How does a nanobody grip a surface where greasy side chains sit among charged ones, and where any polar group it buries needs a partner to replace water? That was the problem posed by the helices and loops of our target, a DUF2829 domain-containing protein from Eubacteriales.

The target sequence was: MQQVLIIPVLLEERRMRPYSTYLSYKNIEQRMIHMTFEQILPELKAGKKVIRNGWSGAELYVKLVGEGQHDGEKLNPYFLINVSGEGYTVFSPTVCDILADDWKIIE

The starting nanobody was: QVKLEESGGGLVQAGRSLRLSCAASEHLSDNYNVGWFRQAPGKERESVAVIGAGGSYISYADSVKGRFTISRDNAKKTLYLQMNSLKPEDTAVYYCAAKKAGSPSGISWGQGTQVTVSS

Predicted structure:
Amino acid sequence: MQQVLIIPVLLEERRMRPYSTYLSYKNIEQRMIHMTFEQILPELKAGKKVIRNGWSGAELYVKLVGEGQHDGEKLNPYFLINVSGEGYTVFSPTVCDILADDWKIIE
Amino acid sequence: QVKLEESGGGLVQAGRSLRLSCAASEHLSDNYNVGWFRQAPGKERESVAVIGAGGSYISYADSVKGRFTISRDNAKKTLYLQMNSLKPEDTAVYYCAAKKAGSPSGISWGQGTQVTVSS
Repeated sequence: MQQVLIIPVLLEERRMRPYSTYLSYKNIEQRMIHMTFEQILPELKAGKKVIRNGWSGAELYVKLVGEGQHDGEKLNPYFLINVSGEGYTVFSPTVCDILADDWKIIE
Repeated sequence: QVKLEESGGGLVQAGRSLRLSCAASEHLSDNYNVGWFRQAPGKERESVAVIGAGGSYISYADSVKGRFTISRDNAKKTLYLQMNSLKPEDTAVYYCAAKKAGSPSGISWGQGTQVTVSS
């Protein structure tokens, strides 16, 4: 661990730094939150947002849009993915996504 | 809540190996994130190795990669930690942990087993 470290004023060092390597050791529960697609699907249906831990690109989250209408016609539910700098696009999970077990819920 | 009981700790010379076991009161199937954590005196508890709820995601602390292997035997309701090439820096109380995926309940912990690595 480098110098002690914290706050713009106090921390000079630790002000708003999201989390250095040193701080990541404190995040015990974040190591125990991974889920399968089967496990996160009810959460998607409840309106939660999810992401895969293995995604290293600009993916921000996936959500489910419930049943709706377009021009008076029924629209069946579908997934959207929010990508930083690009916005929403339809998310069609691959078999690899469906079989993955590194999903997690984000608020 | 699942009950967890660690065993296999002890005093061991640096460079040697030790295998920890964690017996669970119920099956730790695809419903639980499970793992090993450790806490050295005066330090915060830290993650050592985790198996995700689906059984395919596995994560290790950088300091133990290549030396430690986590595994589980669902039929025996047991989680293992194989610790090879032990170093004095690995000295800590080792805790088994389980958290049911998607549950709001907290992590279930064992009571811990001491591992002491002497030079």

Numbering runs sequentially along each chain, without an antibody scheme. All structures and binding effects here were predicted by computer, and none is an experimental finding.

The first mutant changed alanine 53 to histidine in the binder's CDR2 loop and glycine 102 to isoleucine in CDR3. Neither had contacts to describe, since the starting design could not be placed reliably on the target. Should the binder carry both swaps, the prediction ran, its affinity would fall. Its position remained uncertain, leaving the loss unexplained.

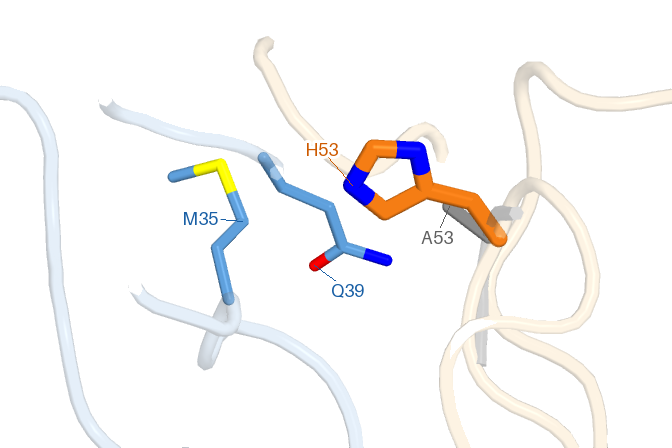
Alanine 53 to histidine near target Met35 and Gln39, with the old binder overlaid on the new pose, old side chain gray, new orange and target residues blue. Only one of the repeated predictions is pictured each time, with dashes for its possible hydrogen bonds; only those that persist from model to model count as bonds in the text.

Again from the unplaced starting design, the next mutant changed aspartate 30 to serine in CDR1 and glycine 102 to leucine. Against the target, this form was predicted to perform on a par with the start, which stayed. Ser30's backbone hydrogen-bonded to target Gln39 and Leu102 lay against target Met35 and Glu43, without evident benefit.

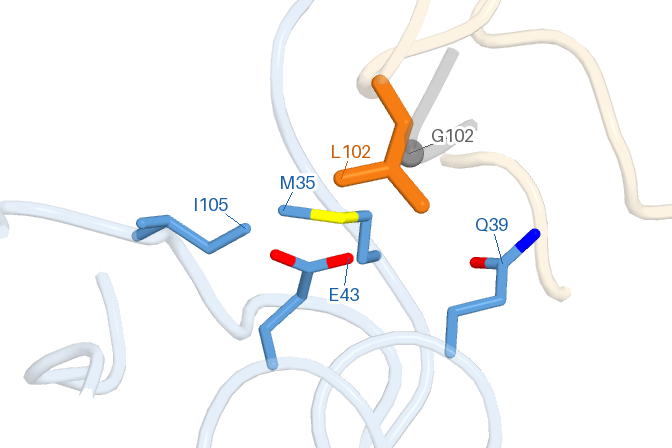
Glycine 102 to leucine, with target Met35, Gln39 and Glu43.

Also built on the start were alanine 53 to glutamine and glycine 102 to glutamine, together. The predicted outcome was a gain in binding, making this the best design so far. Gln53 touched target Thr36 and hydrogen-bonded to target Gln39 and the His34 backbone. Gln102 rested on target Met35 and Gln39, bonding to the latter's backbone. Long, neutral amides probably suited these polar groups, though neither swap could be credited alone.

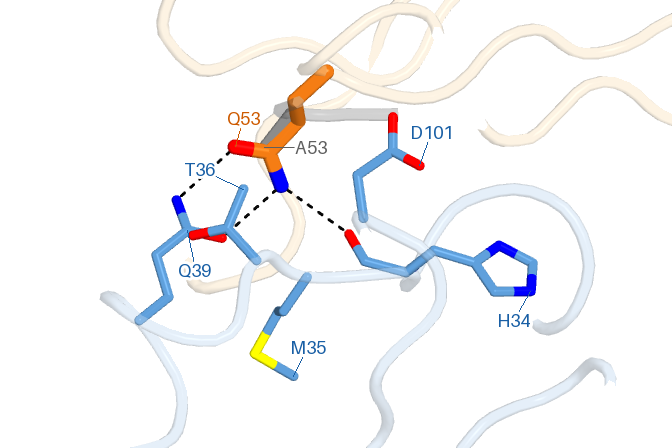
Alanine 53 to glutamine, with target His34, Thr36 and Gln39.

With both glutamines kept, a mutant changed serine 59 to alanine in CDR2 and alanine 98 to serine in CDR3. The old residues grazed target Arg31 and Met32, respectively. The pair appeared to impair predicted binding severely. No reliable pose remained, and such light contacts hardly explained why.

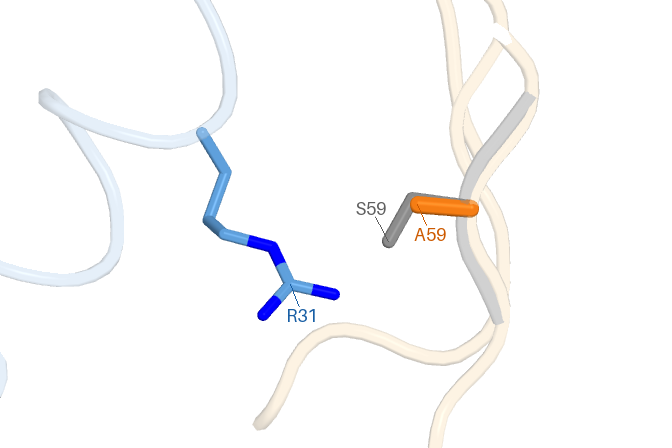
Serine 59 to alanine beside target Arg31, overlaid on the earlier pose.

Next came glutamine 102 to glycine and proline 104 to tyrosine, both in CDR3. Gln102 held target Met35 and Gln39, while Pro104 had no consistent partner. This mutant's affinity was estimated to be far lower than that of the best design so far. It could not be placed confidently; losing the glutamine's contacts, or the proline's stiffness, might have been responsible.

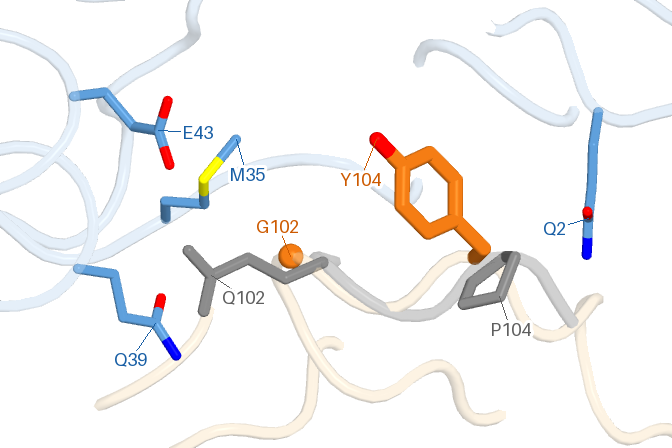
Glutamine 102 to glycine and proline 104 to tyrosine, overlaid on the earlier pose near target Met35 and Gln39.

In CDR2, glycine 54 to arginine replaced a residue whose backbone hydrogen-bonded to target Asp101. Should the binder carry it, affinity was expected to rise, and the swap was kept. Arg54 preserved that bond, lay against target Thr36, Leu99 and Asp101, bonded to the target's Ile98 and Leu99 backbone, and formed a salt bridge with target Glu38. A long, positive hydrogen-bond donor plausibly suited this patch of acids and backbone oxygens.

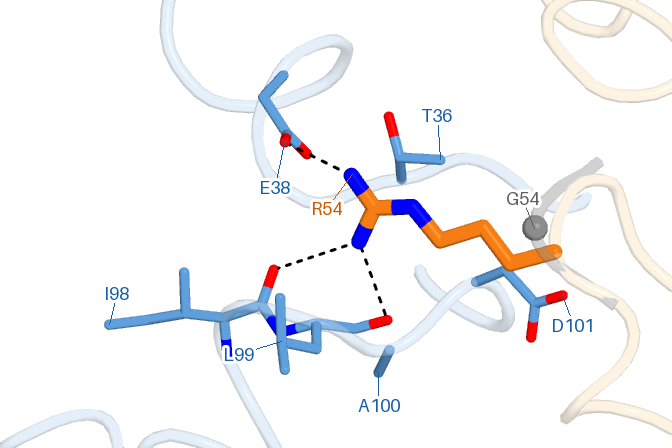
Glycine 54 to arginine, with target Thr36, Glu38, Ile98, Leu99 and Asp101.

The following mutant changed valine 34 to threonine in CDR1 and serine 59 to tyrosine. Val34 brushed target Met32, and Ser59 now hydrogen-bonded to target Arg31. This form performed better in the model than the best design so far, and both swaps were carried forward. Thr34 still only brushed Met32, while Tyr59 both bonded to and packed against Arg31, as binder Ser47 lost its packing there. A ring against arginine was the likelier benefit, although the swaps were never separated.

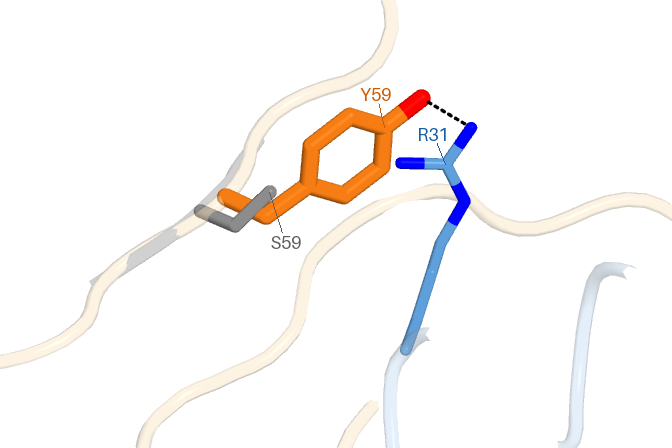
Serine 59 to tyrosine, with target Arg31.

Tyrosine 59 to arginine then replaced that partner of target Arg31. The computed outcome was a loss of binding. Arg59 merely skimmed target Asn53 and Gly54, and binder Ser47 lost its hydrogen bond to Arg31. Like charges may have kept the two arginines apart.

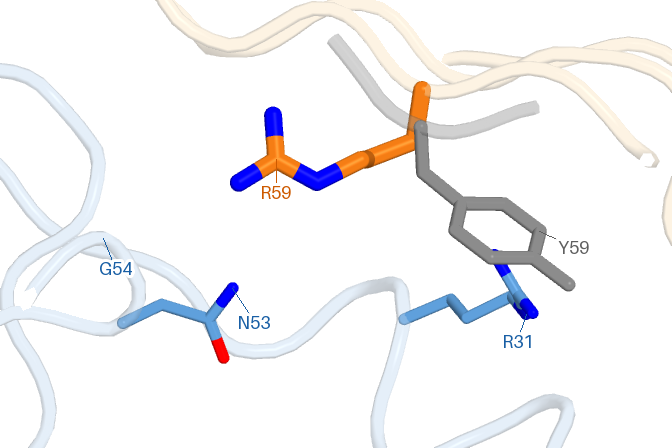
Tyrosine 59 to arginine, with target Arg31, Asn53 and Gly54.

Another mutant combined glycine 52 to phenylalanine with arginine 54 to aspartate in CDR2. Gly52 grazed target Asp101, and Arg54 engaged target Thr36, Leu99 and Asp101. The swaps appeared to impair modelled binding greatly. No dependable pose emerged, perhaps because the ring crowded the interface or the new acid repelled Asp101.

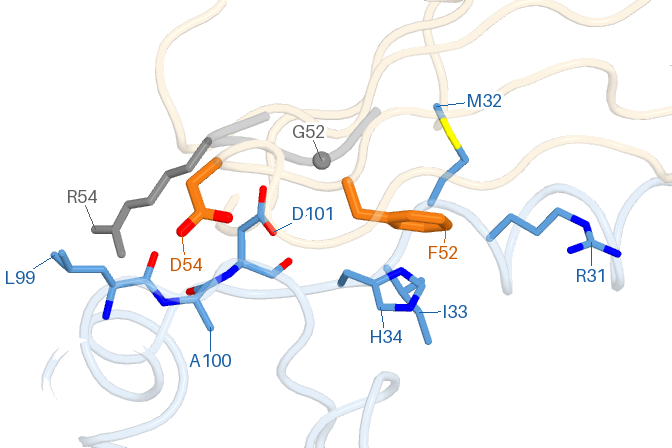
Arginine 54 to aspartate and glycine 52 to phenylalanine, overlaid on the earlier pose near target His34, Leu99 and Asp101.

Further along CDR2 came tyrosine 57 to glutamine. Tyr57 lay against target His34 and Asp102, its backbone bonded to target Asp101. The mutant's affinity was estimated to be far below that of the best design so far. Gln57 kept the backbone bond and touched both aspartates but left His34, while binder Ser47 and Tyr59 lost their bonds to target Arg31. The ring probably helped seat the wider interface.

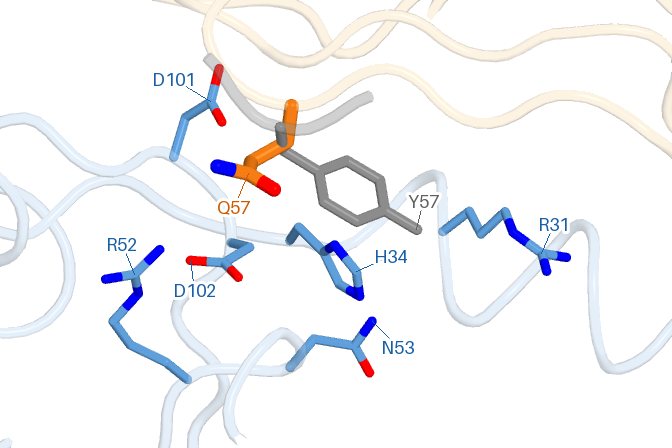
Tyrosine 57 to glutamine, with target Arg31, His34, Asp101 and Asp102.

Glycine 52 to asparagine and tyrosine 57 to lysine altered the light contact with target Asp101 and the ring on target His34. Should the binder carry both, its affinity was predicted to fall sharply. The pose shifted, with Asn52 hydrogen-bonding to Asp101 and Lys57 forming a salt bridge to it. Those attractions apparently could not make up for what was lost.

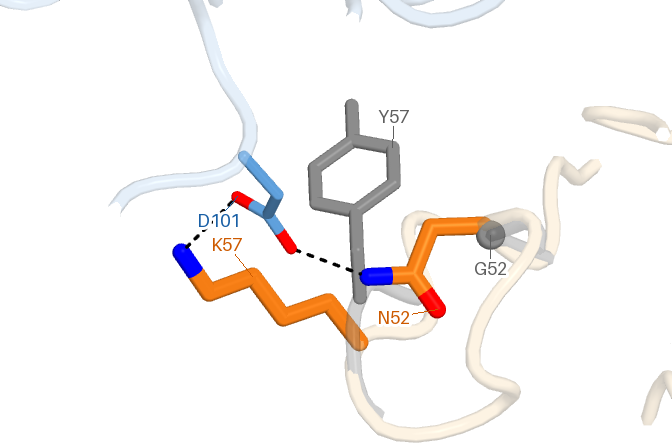
Tyrosine 57 to lysine and glycine 52 to asparagine beside target Asp101, with the old binder overlaid on the new pose.

Tyrosine 57 to lysine was also paired with serine 56 to alanine, where the serine bonded to target Asp101 through both backbone and side chain. Against the target, this form was predicted to perform far worse than the best design so far. Ala56 retained only the backbone bond, and Lys57 sat near the positive target Arg52. Either swap could have contributed.

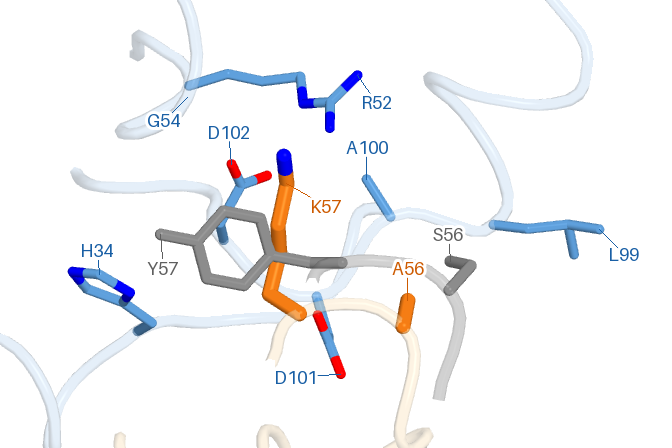
Tyrosine 57 to lysine and serine 56 to alanine, with target His34, Arg52, Asp101 and Asp102.

Then tyrosine 57 to lysine came alone, replacing the ring on target His34 and Asp102. The modelled outcome was a large loss of binding. Lys57 kept its backbone bond but missed His34 and again approached target Arg52. Since neutral glutamine also fared badly, lost aromatic packing seemed the common cause, with repulsion possibly adding to it.

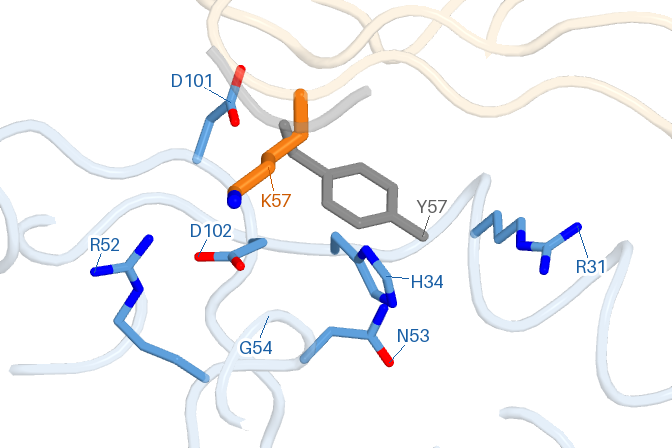
Tyrosine 57 to lysine, with target His34, Arg52, Asp101 and Asp102.

The next mutant changed glycine 52 to alanine and glycine 55 to arginine. The first glycine grazed target Asp101, and the second bonded to it through its backbone. The pair appeared to have no real effect on predicted binding and was not kept. Ala52 nestled against target His34 and Asp101, while Arg55 made only the backbone bond. Added packing may have been offset by hydrogen bonds lost at binder Ser47 and Gln53.

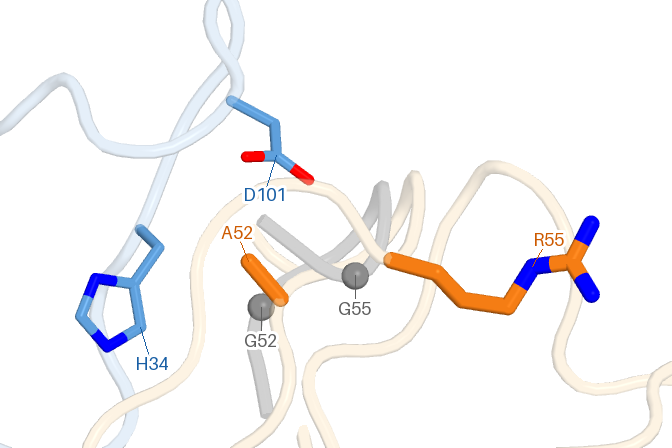
Glycine 52 to alanine and glycine 55 to arginine, with target His34 and Asp101.

Glycine 55 to serine and tyrosine 59 to lysine changed partners of target Asp101 and Arg31, respectively. This mutant's estimated affinity was much lower than that of the best design so far. The pose moved: Lys59 formed a salt bridge with Asp101, Ser55 had no lasting contact, and binder Gln53 lost its hold on target His34 and Thr36. As with arginine, a positive charge at 59 seemed ill suited to Arg31, though the serine might have shared the blame.

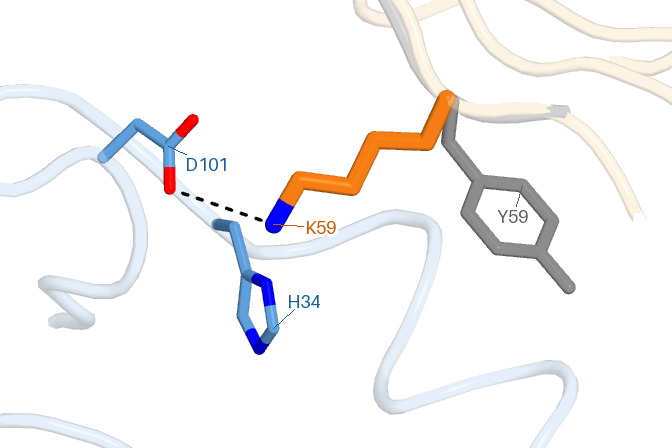
Tyrosine 59 to lysine near target His34 and Asp101, with the old binder overlaid on the new pose.

In CDR1, asparagine 33 to glutamine lengthened a residue that touched target Met32 and hydrogen-bonded to the target backbone at Met32 and His34. Should the binder carry this swap, its affinity was expected to drop steeply. The model found no trustworthy pose, suggesting that those bonds depended on the amide's exact reach.

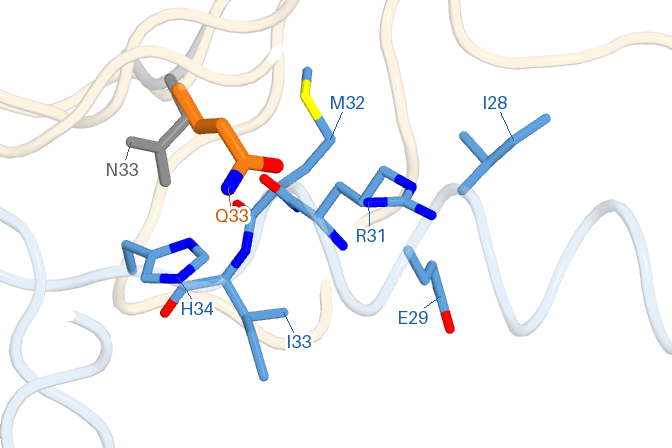
Asparagine 33 to glutamine, overlaid on the earlier pose near target Met32 and His34.

Asparagine 33 to phenylalanine replaced the same backbone-binding amide with a ring. This form performed far worse in the model than the best design so far. Its placement was again uncertain, plausibly because phenylalanine was both too large and unable to supply those hydrogen bonds.

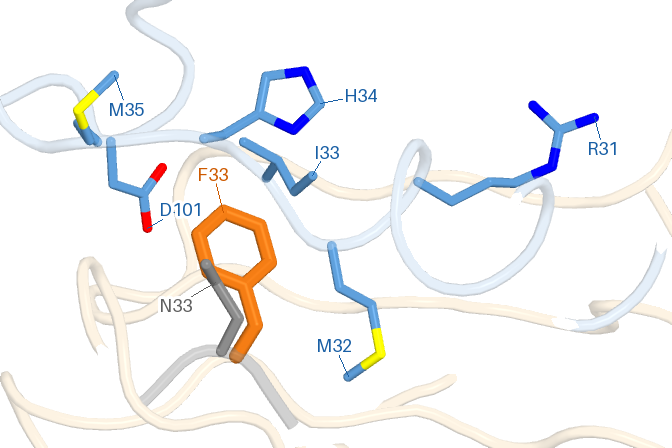
Asparagine 33 to phenylalanine, with target Met32, Ile33 and His34.

The best design overall therefore carried valine 34 to threonine, alanine 53 to glutamine, glycine 54 to arginine, serine 59 to tyrosine and glycine 102 to glutamine. It was predicted to bind far better than the start, with moderate confidence in its interface.

Its sequence was: QVKLEESGGGLVQAGRSLRLSCAASEHLSDNYNTGWFRQAPGKERESVAVIGQRGSYIYYADSVKGRFTISRDNAKKTLYLQMNSLKPEDTAVYYCAAKKAQSPSGISWGQGTQVTVSS

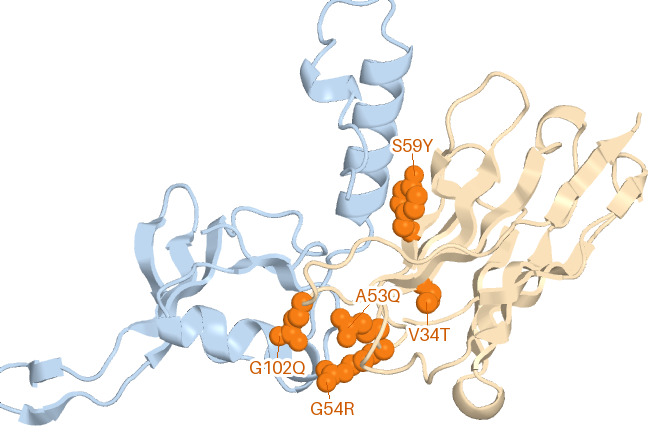
The whole final complex, with the target pale blue, the binder pale orange and side chains that differ from the start as orange spheres.

So what did this target want? The predictions favored a CDR2 whose backbone, from 53 through 57, bonded to target Asp101, with a long positive side chain at 54, an aromatic ring at 57 against target His34, and tyrosine at 59 against target Arg31. They favored amides that reached the target's backbone: short asparagine at 33, and the glutamine pair at 53 and 102. Binder Phe37, Val50, Ile107 and Trp109, never varied, covered the greasy patch formed by target Ile28 and Met32. The predictions argued against enlarging 33, removing the ring at 57, placing positive charge at 59, or combining bulk at 52 with an acid at 54, and against accepting a new salt bridge at the price of established packing.